# Replacements in an antibody Fv against a Rhodotorula cupin protein

The target was the (S)-ureidoglycine aminohydrolase cupin domain-containing protein from Rhodotorula.

Target sequence: MSTTQTIQITKAVASQPLIDGFPGGQLLDFAAFPSSSGPATAGVYRNLGNVPQFDVAGYPEDEFKYVIDGEMAVVQGGKEMVALAGDLVYIPKGAAFTVLPTVFTAVFFSARAPAFTKAPRFSAQL

Starting Fv, numbered sequentially along its heavy (H:) and light (L:) chains: VH: EVQLEESGGGLVTPGGSLRLSCAASGYTFDSGMLSWVRQTPEKRLEWVAFIIPLINSMSYPDTVKGRFTISRDDAKNTLYLQMSSLQSEDTAMYYCTRDDFTDGYYWGRGTTLTVSS VL: QAVVTQESALTTSPGETVTLTCRSSTGAVTEETFRNWVQEKPDHLFTGLIGARNTRFAGVPVRFSGSLIGGKAALTITGAQTEDEAIYFCALLTVVSIVFGGGTKLTVL

In silico complex, binder last:
């Protein structure tokens, strides 16, 4: 009746073909699970640094980002904050901030349902 | 598949306010950028607002910043442009657009705003 | 502020190949800065043709192709048809905005 609890390993996440999420940002969702607070999704995000800075009026969900390459820079309350490779970032749901046009790659864990799982580019590599 | 239909345009005096609506069908929450683009009487295309739903990000050019607000109602699958302090330079055909990057770039048929005394 | 420049008008004949160009005042157009080619036909009918990474959208005739040539975005129509008579706009991403070109009026005689 119940499903088997199977460990999932996603190899080489930084080399995965990503899909466009919005101008200047690409991502791929590769794992998800339900929780008492709603679904949670893990994925990888790349900030391309090729668009102007943009404002986030209230982040839609709670999210952790672990920066694996580059520099993530944001401004909140007039204060610039920079996360480097190896740093963990927590973005609370409802947070308002500005994203600066830096280049970085991060693994993320977001309190949302998966949405970026069906791109042909994601499925093209065996 | 994706269909966009604007409404709410009309004649407004300078300083007035108006809200444009865009009803969408065939739309689902995914990657993409939702925008309002206007075509002036001189036939120039100008971006006036966009929203990125995935991260709740809104952006405006300086010419409309503080006067225009883009928003969405996901339950109604509707995009809005709230405009205030309207000026004669805001006279244009206003289009709702959706840029899905590699998958499509969809435009409505537009709604006309005329700002005149 | 960036200025995006296109030919104001071009004339071609049915069956010929024509190339429209799109140039930025701020430097070479790259795959990261190019956004779209869009076609406007009479009565305000706008149709997206080419998107990110010069990808032709589904349903767009294969005679339309996008490329980067000599630091410009290019729209090539291979074997133009009379129905291709329209105004063509490009859109580029700048540091601060999305900027449309002035549009190219293509006449097919």
């Amino acid at each position: 009746m119940s499903t088997t609890q199977t460990i999932q390993i996603t190899k080489a996440v930084a080399s995965q073909p990503l899909i466009d999420g919005f101008p200047g940002g690409q991502l791929l969702d590769f794992a998800a699970f339900p929780s008492s607070s709603g679904p949670a999704t893990a994925g990888v995000y790349r900030n391309l640094g090729n668009v102007p800075q943009f404002d986030v009026a209230g982040y839609p969900e709670d999210e952790f980002k672990y920066v694996i390459d580059g520099e993530m820079a944001v401004v909140q309350g007039g204060k610039e904050m920079v996360a480097l490779a190896g740093d963990l970032v927590y973005i609370p749901k409802g947070a308002a901030f500005t994203v600066l046009p830096t280049v970085f790659t991060a693994v993320f864990f977001s309190a949302r349902a998966p949405a970026f799982t069906k791109a042909p580019r994601f499925s093209a590599q065996l | 598949e994706v269909q966009l239909e604007e409404s709410g345009g009309g004649l407004v005096t300078p300083g007035g306010s108006l809200r444009l609506s865009c009803a969408a069908s065939g739309y689902t929450f995914d990657s993409g950028m939702l925008s309002w683009v206007r075509q002036t009487p001189e036939k120039r295309l100008e971006w006036v607002a966009f929203i990125i739903p995935l991260i709740n990000s809104m952006s405006y050019p300086d010419t409309v910043k503080g006067r225009f607000t883009i928003s969405r109602d996901d339950a109604k699958n509707t995009l809005y442009l709230q405009m205030s302090s309207l000026q004669s330079e805001d006279t244009a055909m206003y289009y709702c657009t959706r840029d899905d990057f590699t998958d499509g770039y969809y435009w409505g048929r537009g709604t006309t705003l005329t700002v005149s005394s | 502020q960036a200025v995006v420049t296109q030919e104001s008008a071009l004339t071609t004949s049915p069956g010929e190949t024509v190339t429209l160009t799109c140039r930025s005042s701020t430097g070479a157009v790259t795959e990261e800065t190019f956004r779209n080619w869009v076609q406007e036909k009479p009565d305000h009918l706008f149709t997206g043709l080419i998107g990110a990474r010069n990808t032709r959208f589904a349903g767009v005739p294969v005679r339309f192709s996008g490329s980067l040539i000599g630091g410009k975005a290019a729209l090539t129509i291979t074997g133009a048809q009379t129905e291709d008579e329209a105004i063509y706009f490009c859109a580029l991403l700048t540091v601060v905005s999305i900027v449309f070109g002035g549009g190219t009026k293509l006449t097919v005689l």

All structures and binding outcomes here were computed, not measured.

## Design 1: H:S31D and L:T94S

H:S31, in CDR-H1, packed against target F116, while L:T94, in CDR-L3, grazed target P52. With both replacements, the binder was predicted to bind less strongly than the starting incumbent.

H:D31 found no stable partner, L:S94 only brushed target N50, V51 and P52, and H:F101 lost target P23. A carboxylate may suit the aromatic F116 poorly, though neither replacement was isolated.

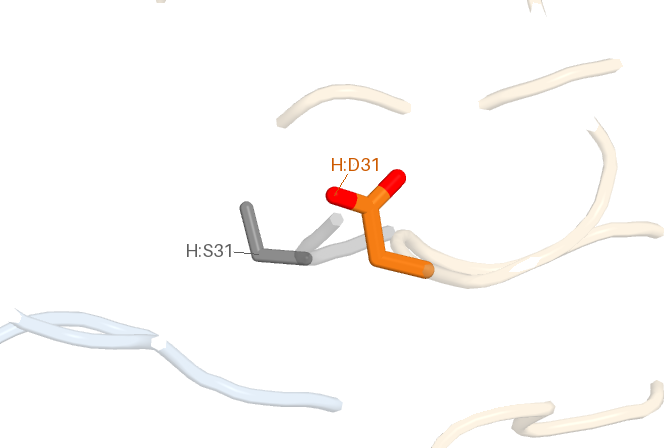
H:S31D, with no target residue near enough to draw; close-ups show old side chains in gray, new ones in orange and target residues in blue. Throughout, dashed lines are the polar contacts of just the one model drawn; a bond that most other predictions lack is treated as absent in the text.

## Design 2: H:S31T and H:I52T

H:S31 lay against target F116, and H:I52, in CDR-H2, against target F22. Predicted binding after these replacements was weaker.

The complex could not be modelled reliably. Threonine at H:52 may have offered the F22 ring too little nonpolar surface.

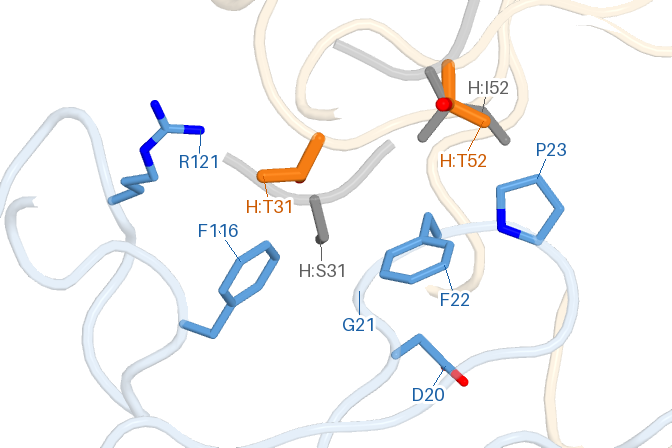
H:S31T and H:I52T with target D20, G21, F22, P23, F116 and R121.

## Design 3: H:N56H

H:N56, in CDR-H2, hydrogen-bonded backbone to backbone with target A57, bonded to the G58 backbone and packed against P60. In the model, histidine rendered the binder far less sticky toward the target.

No dependable pose emerged. Asparagine's compact amide probably fitted this target loop in a way the bulkier ring could not.

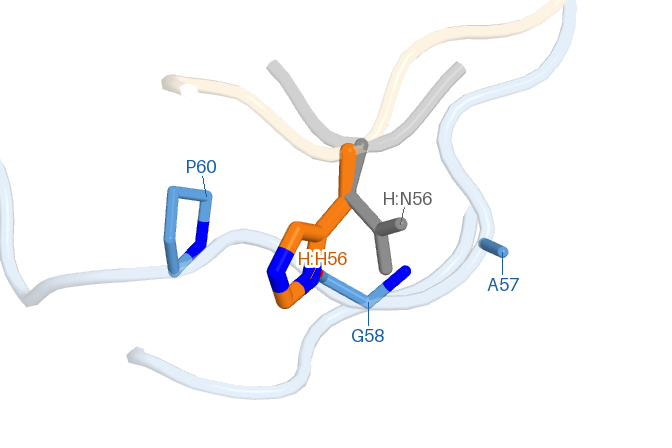
H:N56H with target A57, G58 and P60.

## Design 4: H:S31T and H:N56S

H:S31 touched target F116, and H:N56 held the loop at target A57, G58 and P60. This form was predicted to grip far less tightly.

Its placement was uncertain. Serine may be too short to substitute for asparagine, suggesting that polarity alone was insufficient, although H:S31T could also have contributed.

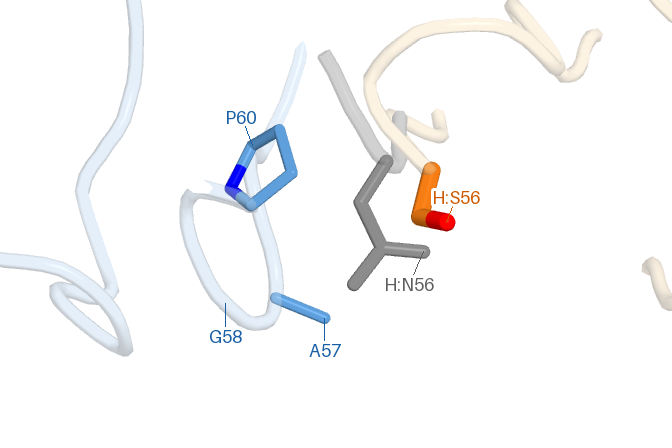
H:N56S with target A57, G58 and P60.

## Design 5: H:L54I

H:L54, in CDR-H2, packed against target F22, L27 and F116. Given isoleucine there, the binder was expected to bind less strongly.

No reliable pose was found. Isoleucine is similarly hydrophobic but branches nearer the backbone, so this patch probably selected for shape.

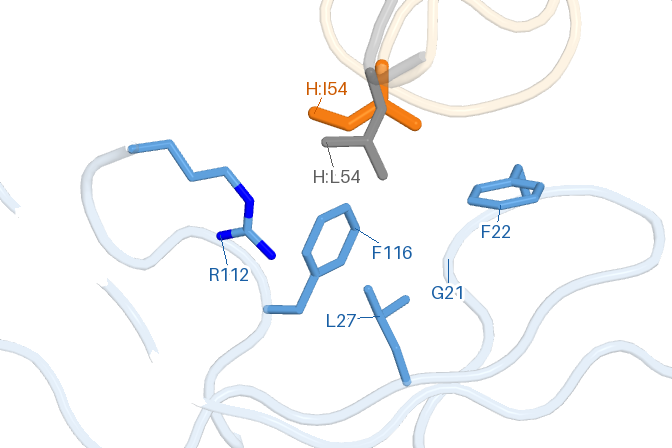
H:L54I with target G21, F22, L27, R112 and F116.

## Design 6: H:P53V, H:N56R and H:S57I

In CDR-H2, H:P53 grazed target P60, H:N56 held the A57–P60 loop, and H:S57 touched target F54 and hydrogen-bonded to the D55 backbone. Computed binding afterward was far weaker.

The pose was unresolved. Losing H:N56 again was a plausible cause, but removing proline's rigidity and serine's hydroxyl may also have mattered.

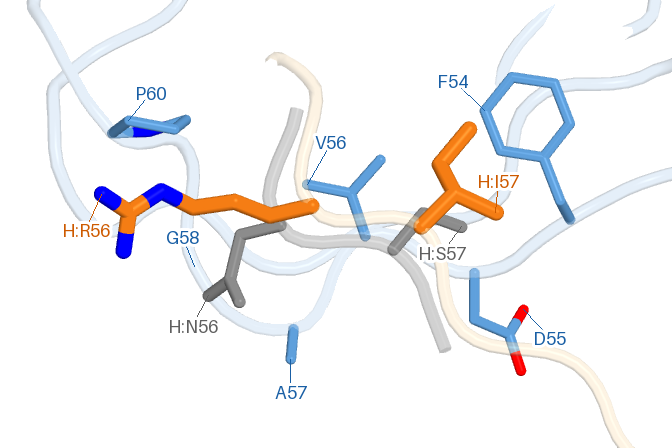
H:N56R and H:S57I laid onto the incumbent's pose, with target F54, D55, V56, A57, G58 and P60.

## Design 7: H:F29L, L:V29I and L:T94N

H:F29 and L:V29, each in its chain's first CDR, had no lasting target contacts, and L:T94 grazed target P52. These replacements made the modelled binder far stickier, and it became the incumbent.

None of the new residues touched the target consistently. Elsewhere, H:F50 and H:I52 gained packing on target F54, and H:L54 on target G21. The loops may have settled differently, but the contacts did not reveal which replacement mattered.

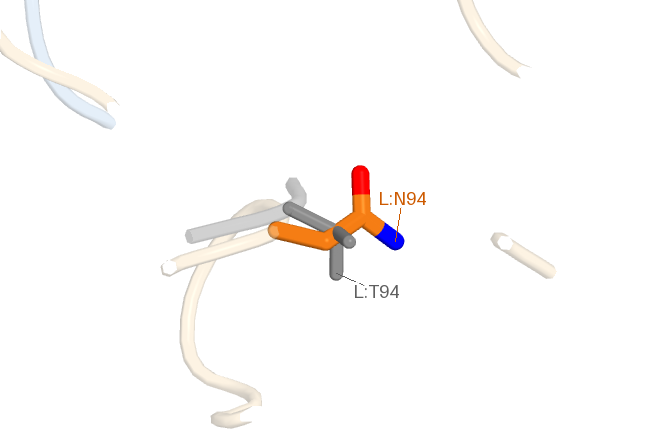
L:T94N, with the old binder laid onto the new pose and no target residue near enough to draw.

## Design 8: H:T28D, H:D30G and H:I52R

In the incumbent's CDR-H1, H:T28 hydrogen-bonded to target R121 and H:D30 formed a salt bridge with it. H:I52 packed against target F22 and F54. The replaced form was predicted to grip far less tightly.

It could not be placed with confidence. Arginine between aromatic rings may have been costly, echoing the polar threonine tried at H:52. Glycine also removed the salt-bridging side chain and could have loosened the loop.

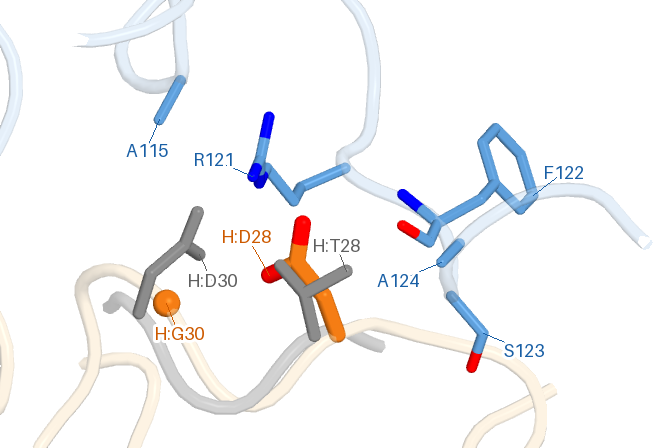
H:T28D and H:D30G laid onto the incumbent's pose, with target A115, R121, F122, S123 and A124.

## Design 9: H:D103E and L:F34H

Neither H:D103, in CDR-H3, nor L:F34, in CDR-L1, had a stable target contact. With both replaced, the binder was predicted to bind more strongly and became the incumbent.

L:H34 packed against target D20 and P23, while H:E103 remained unengaged. L:N94 gained target P52, and L:V95 gained F22 and V51, although the contacts added in design 7 disappeared. Histidine's polar ring plausibly suited the acidic D20 better than phenylalanine, but its effect was not isolated.

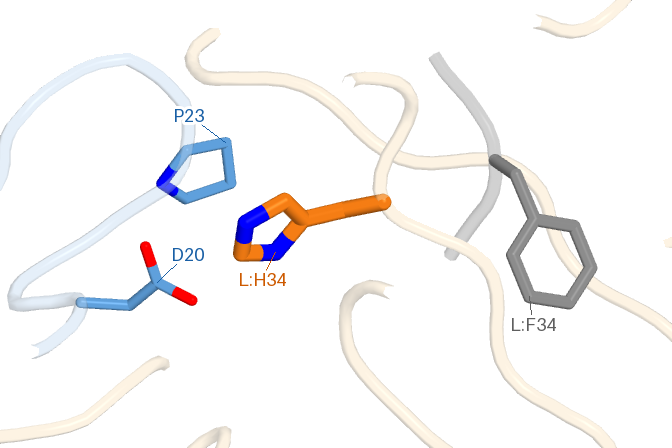
L:F34H with target D20 and P23.

## Design 10: H:I52L, H:F101L and L:R53S

H:I52 touched target F22, H:F101 in CDR-H3 covered target D20 through P23, and L:R53 in CDR-L2 formed a salt bridge with D20. Modelled binding after these replacements was weaker.

H:L52 kept F22, but H:L101 no longer reached P23, L:S53 lost the salt bridge, and L:V95 slipped off F22. Reduced coverage and the missing charge pair were both likely contributors.

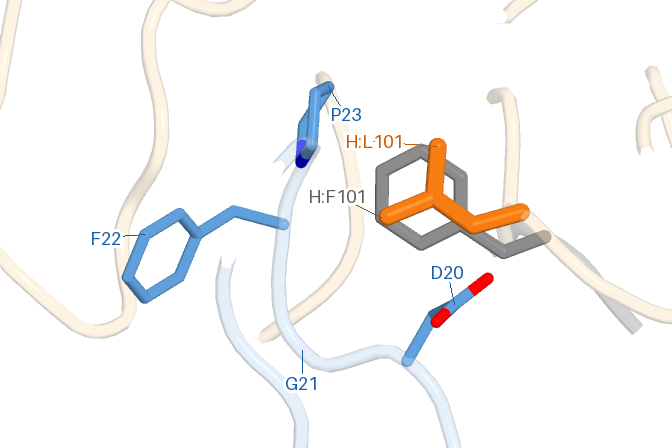
H:F101L with target D20, G21, F22 and P23.

## Design 11: H:T102R

H:T102, in CDR-H3, made no persistent target contact. Arginine rendered the binder stickier in the prediction, and this design became the incumbent.

H:R102 packed against target I19 and K118 and hydrogen-bonded to the backbones of T117, K118 and A119, while H:F101 lost target D20. The long side chain probably succeeded by bringing several hydrogen-bond donors within reach of the loop's carbonyls.

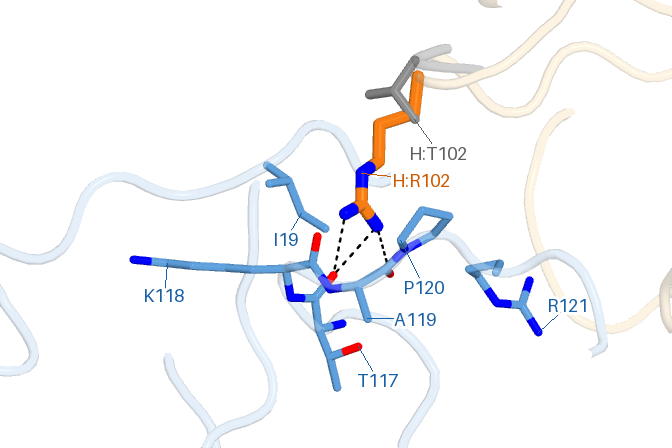
H:T102R with target I19, T117, K118, A119, P120 and R121.

## Design 12: H:D30N and H:S57T

H:D30 paired with target R121, and H:S57 bonded to the target D55 backbone. This form was expected to grip about as tightly, so the incumbent stayed.

H:T57 kept the bond and added packing on target F54, and L:V95 gained target P23. H:N30 merely brushed target A115, H:S31 lost its hydrogen bond to R121, and L:V96 lost F54. Gains and losses may have cancelled.

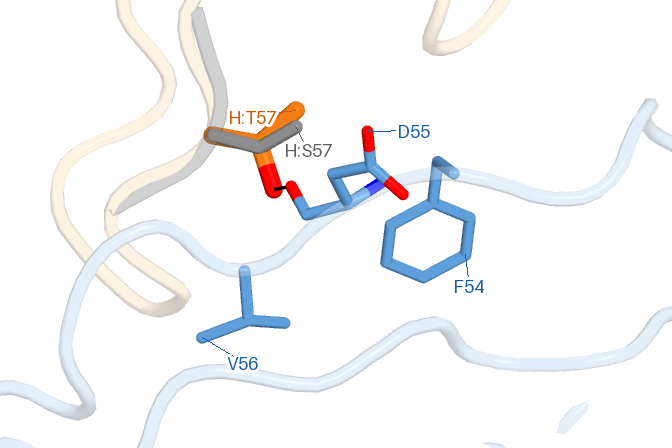
H:S57T with target F54, D55 and V56.

## Design 13: H:S57T, H:E103D and L:V96I

H:S57 bonded to target D55, H:E103 now packed against target P120 and F122, and L:V96, in CDR-L3, against target P52 and F54. With these replacements, the binder was predicted to bind about as strongly, and the incumbent remained.

H:T57 again kept its bond and added F54, whereas L:I96 retained only P52 and the shorter H:D103 just grazed target R121. Threonine's extra methyl may have offset the lost packing.

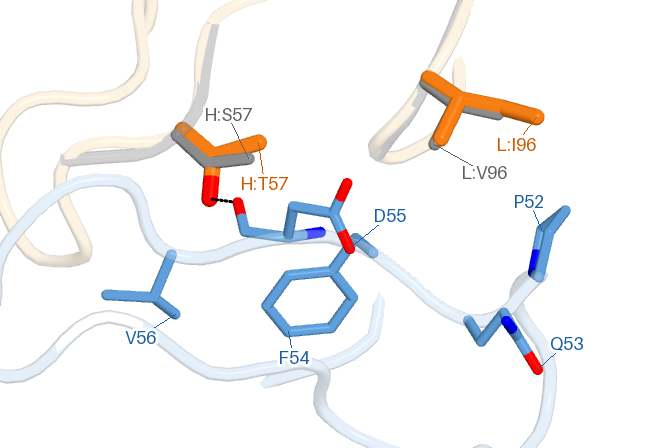
L:V96I and H:S57T with target P52, Q53, F54, D55 and V56.

## Design 14: H:E103D, L:H34F and L:R53K

H:E103 lay against target P120 and F122, L:H34 against target D20 and P23, and L:R53 paired with D20. Computed binding after these replacements was far weaker.

L:K53 preserved the salt bridge, but H:D103 and L:F34 had no stable contacts. H:M33 lost target P23, and H:R102 lost its bonds to target K118 and A119. Since design 13 had tolerated H:E103D, losing histidine was the likeliest cause, though not an isolated one.

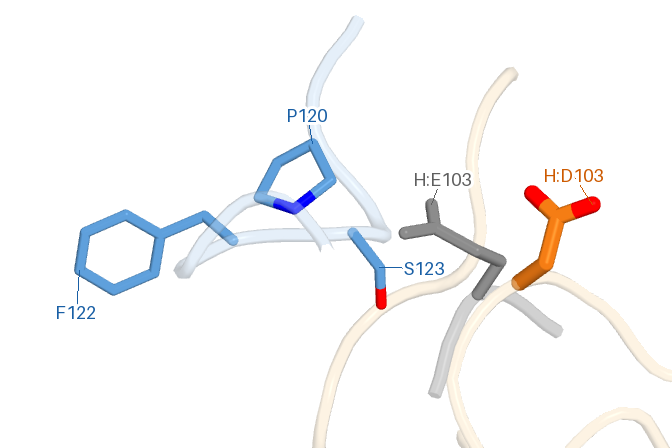
H:E103D with target P120, F122 and S123.

## The resulting binder

Design 11 was best overall, with a confidently modelled interface and far stronger predicted binding than the start. It carried H:F29L, H:T102R, H:D103E, L:V29I, L:F34H and L:T94N.

Final sequence: VH: EVQLEESGGGLVTPGGSLRLSCAASGYTLDSGMLSWVRQTPEKRLEWVAFIIPLINSMSYPDTVKGRFTISRDDAKNTLYLQMSSLQSEDTAMYYCTRDDFREGYYWGRGTTLTVSS VL: QAVVTQESALTTSPGETVTLTCRSSTGAITEETHRNWVQEKPDHLFTGLIGARNTRFAGVPVRFSGSLIGGKAALTITGAQTEDEAIYFCALLNVVSIVFGGGTKLTVL

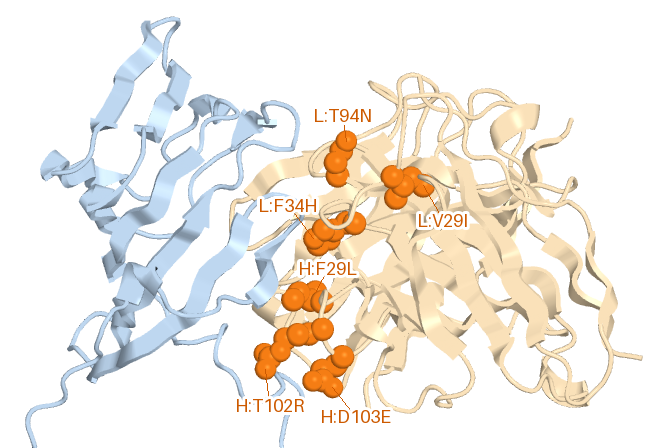
The final complex, with the target pale blue, the binder pale orange and replaced side chains as orange spheres.

## What the target wanted

The predictions favored hydrophobic coverage of target F22, P23, L27, F54 and F116, supplied by H:M33, H:I52, H:L54, H:I55, H:F101, L:V95 and L:V96. Exposed target backbone called for well-fitted polar groups: asparagine at H:56, serine or threonine at H:57, and arginine at H:102. Target D20 appeared best served by histidine at L:34 and a positive charge at L:53. Target R121 paired with H:T28, H:D30 and H:S31, though its salt bridge seemed expendable in one combination.

The predictions argued most directly against histidine at H:56 and isoleucine at H:54. Evidence from combined replacements also discouraged other substitutes for H:N56, replacing H:S31, polar residues at H:52, shrinking H:F101 and restoring phenylalanine at L:34.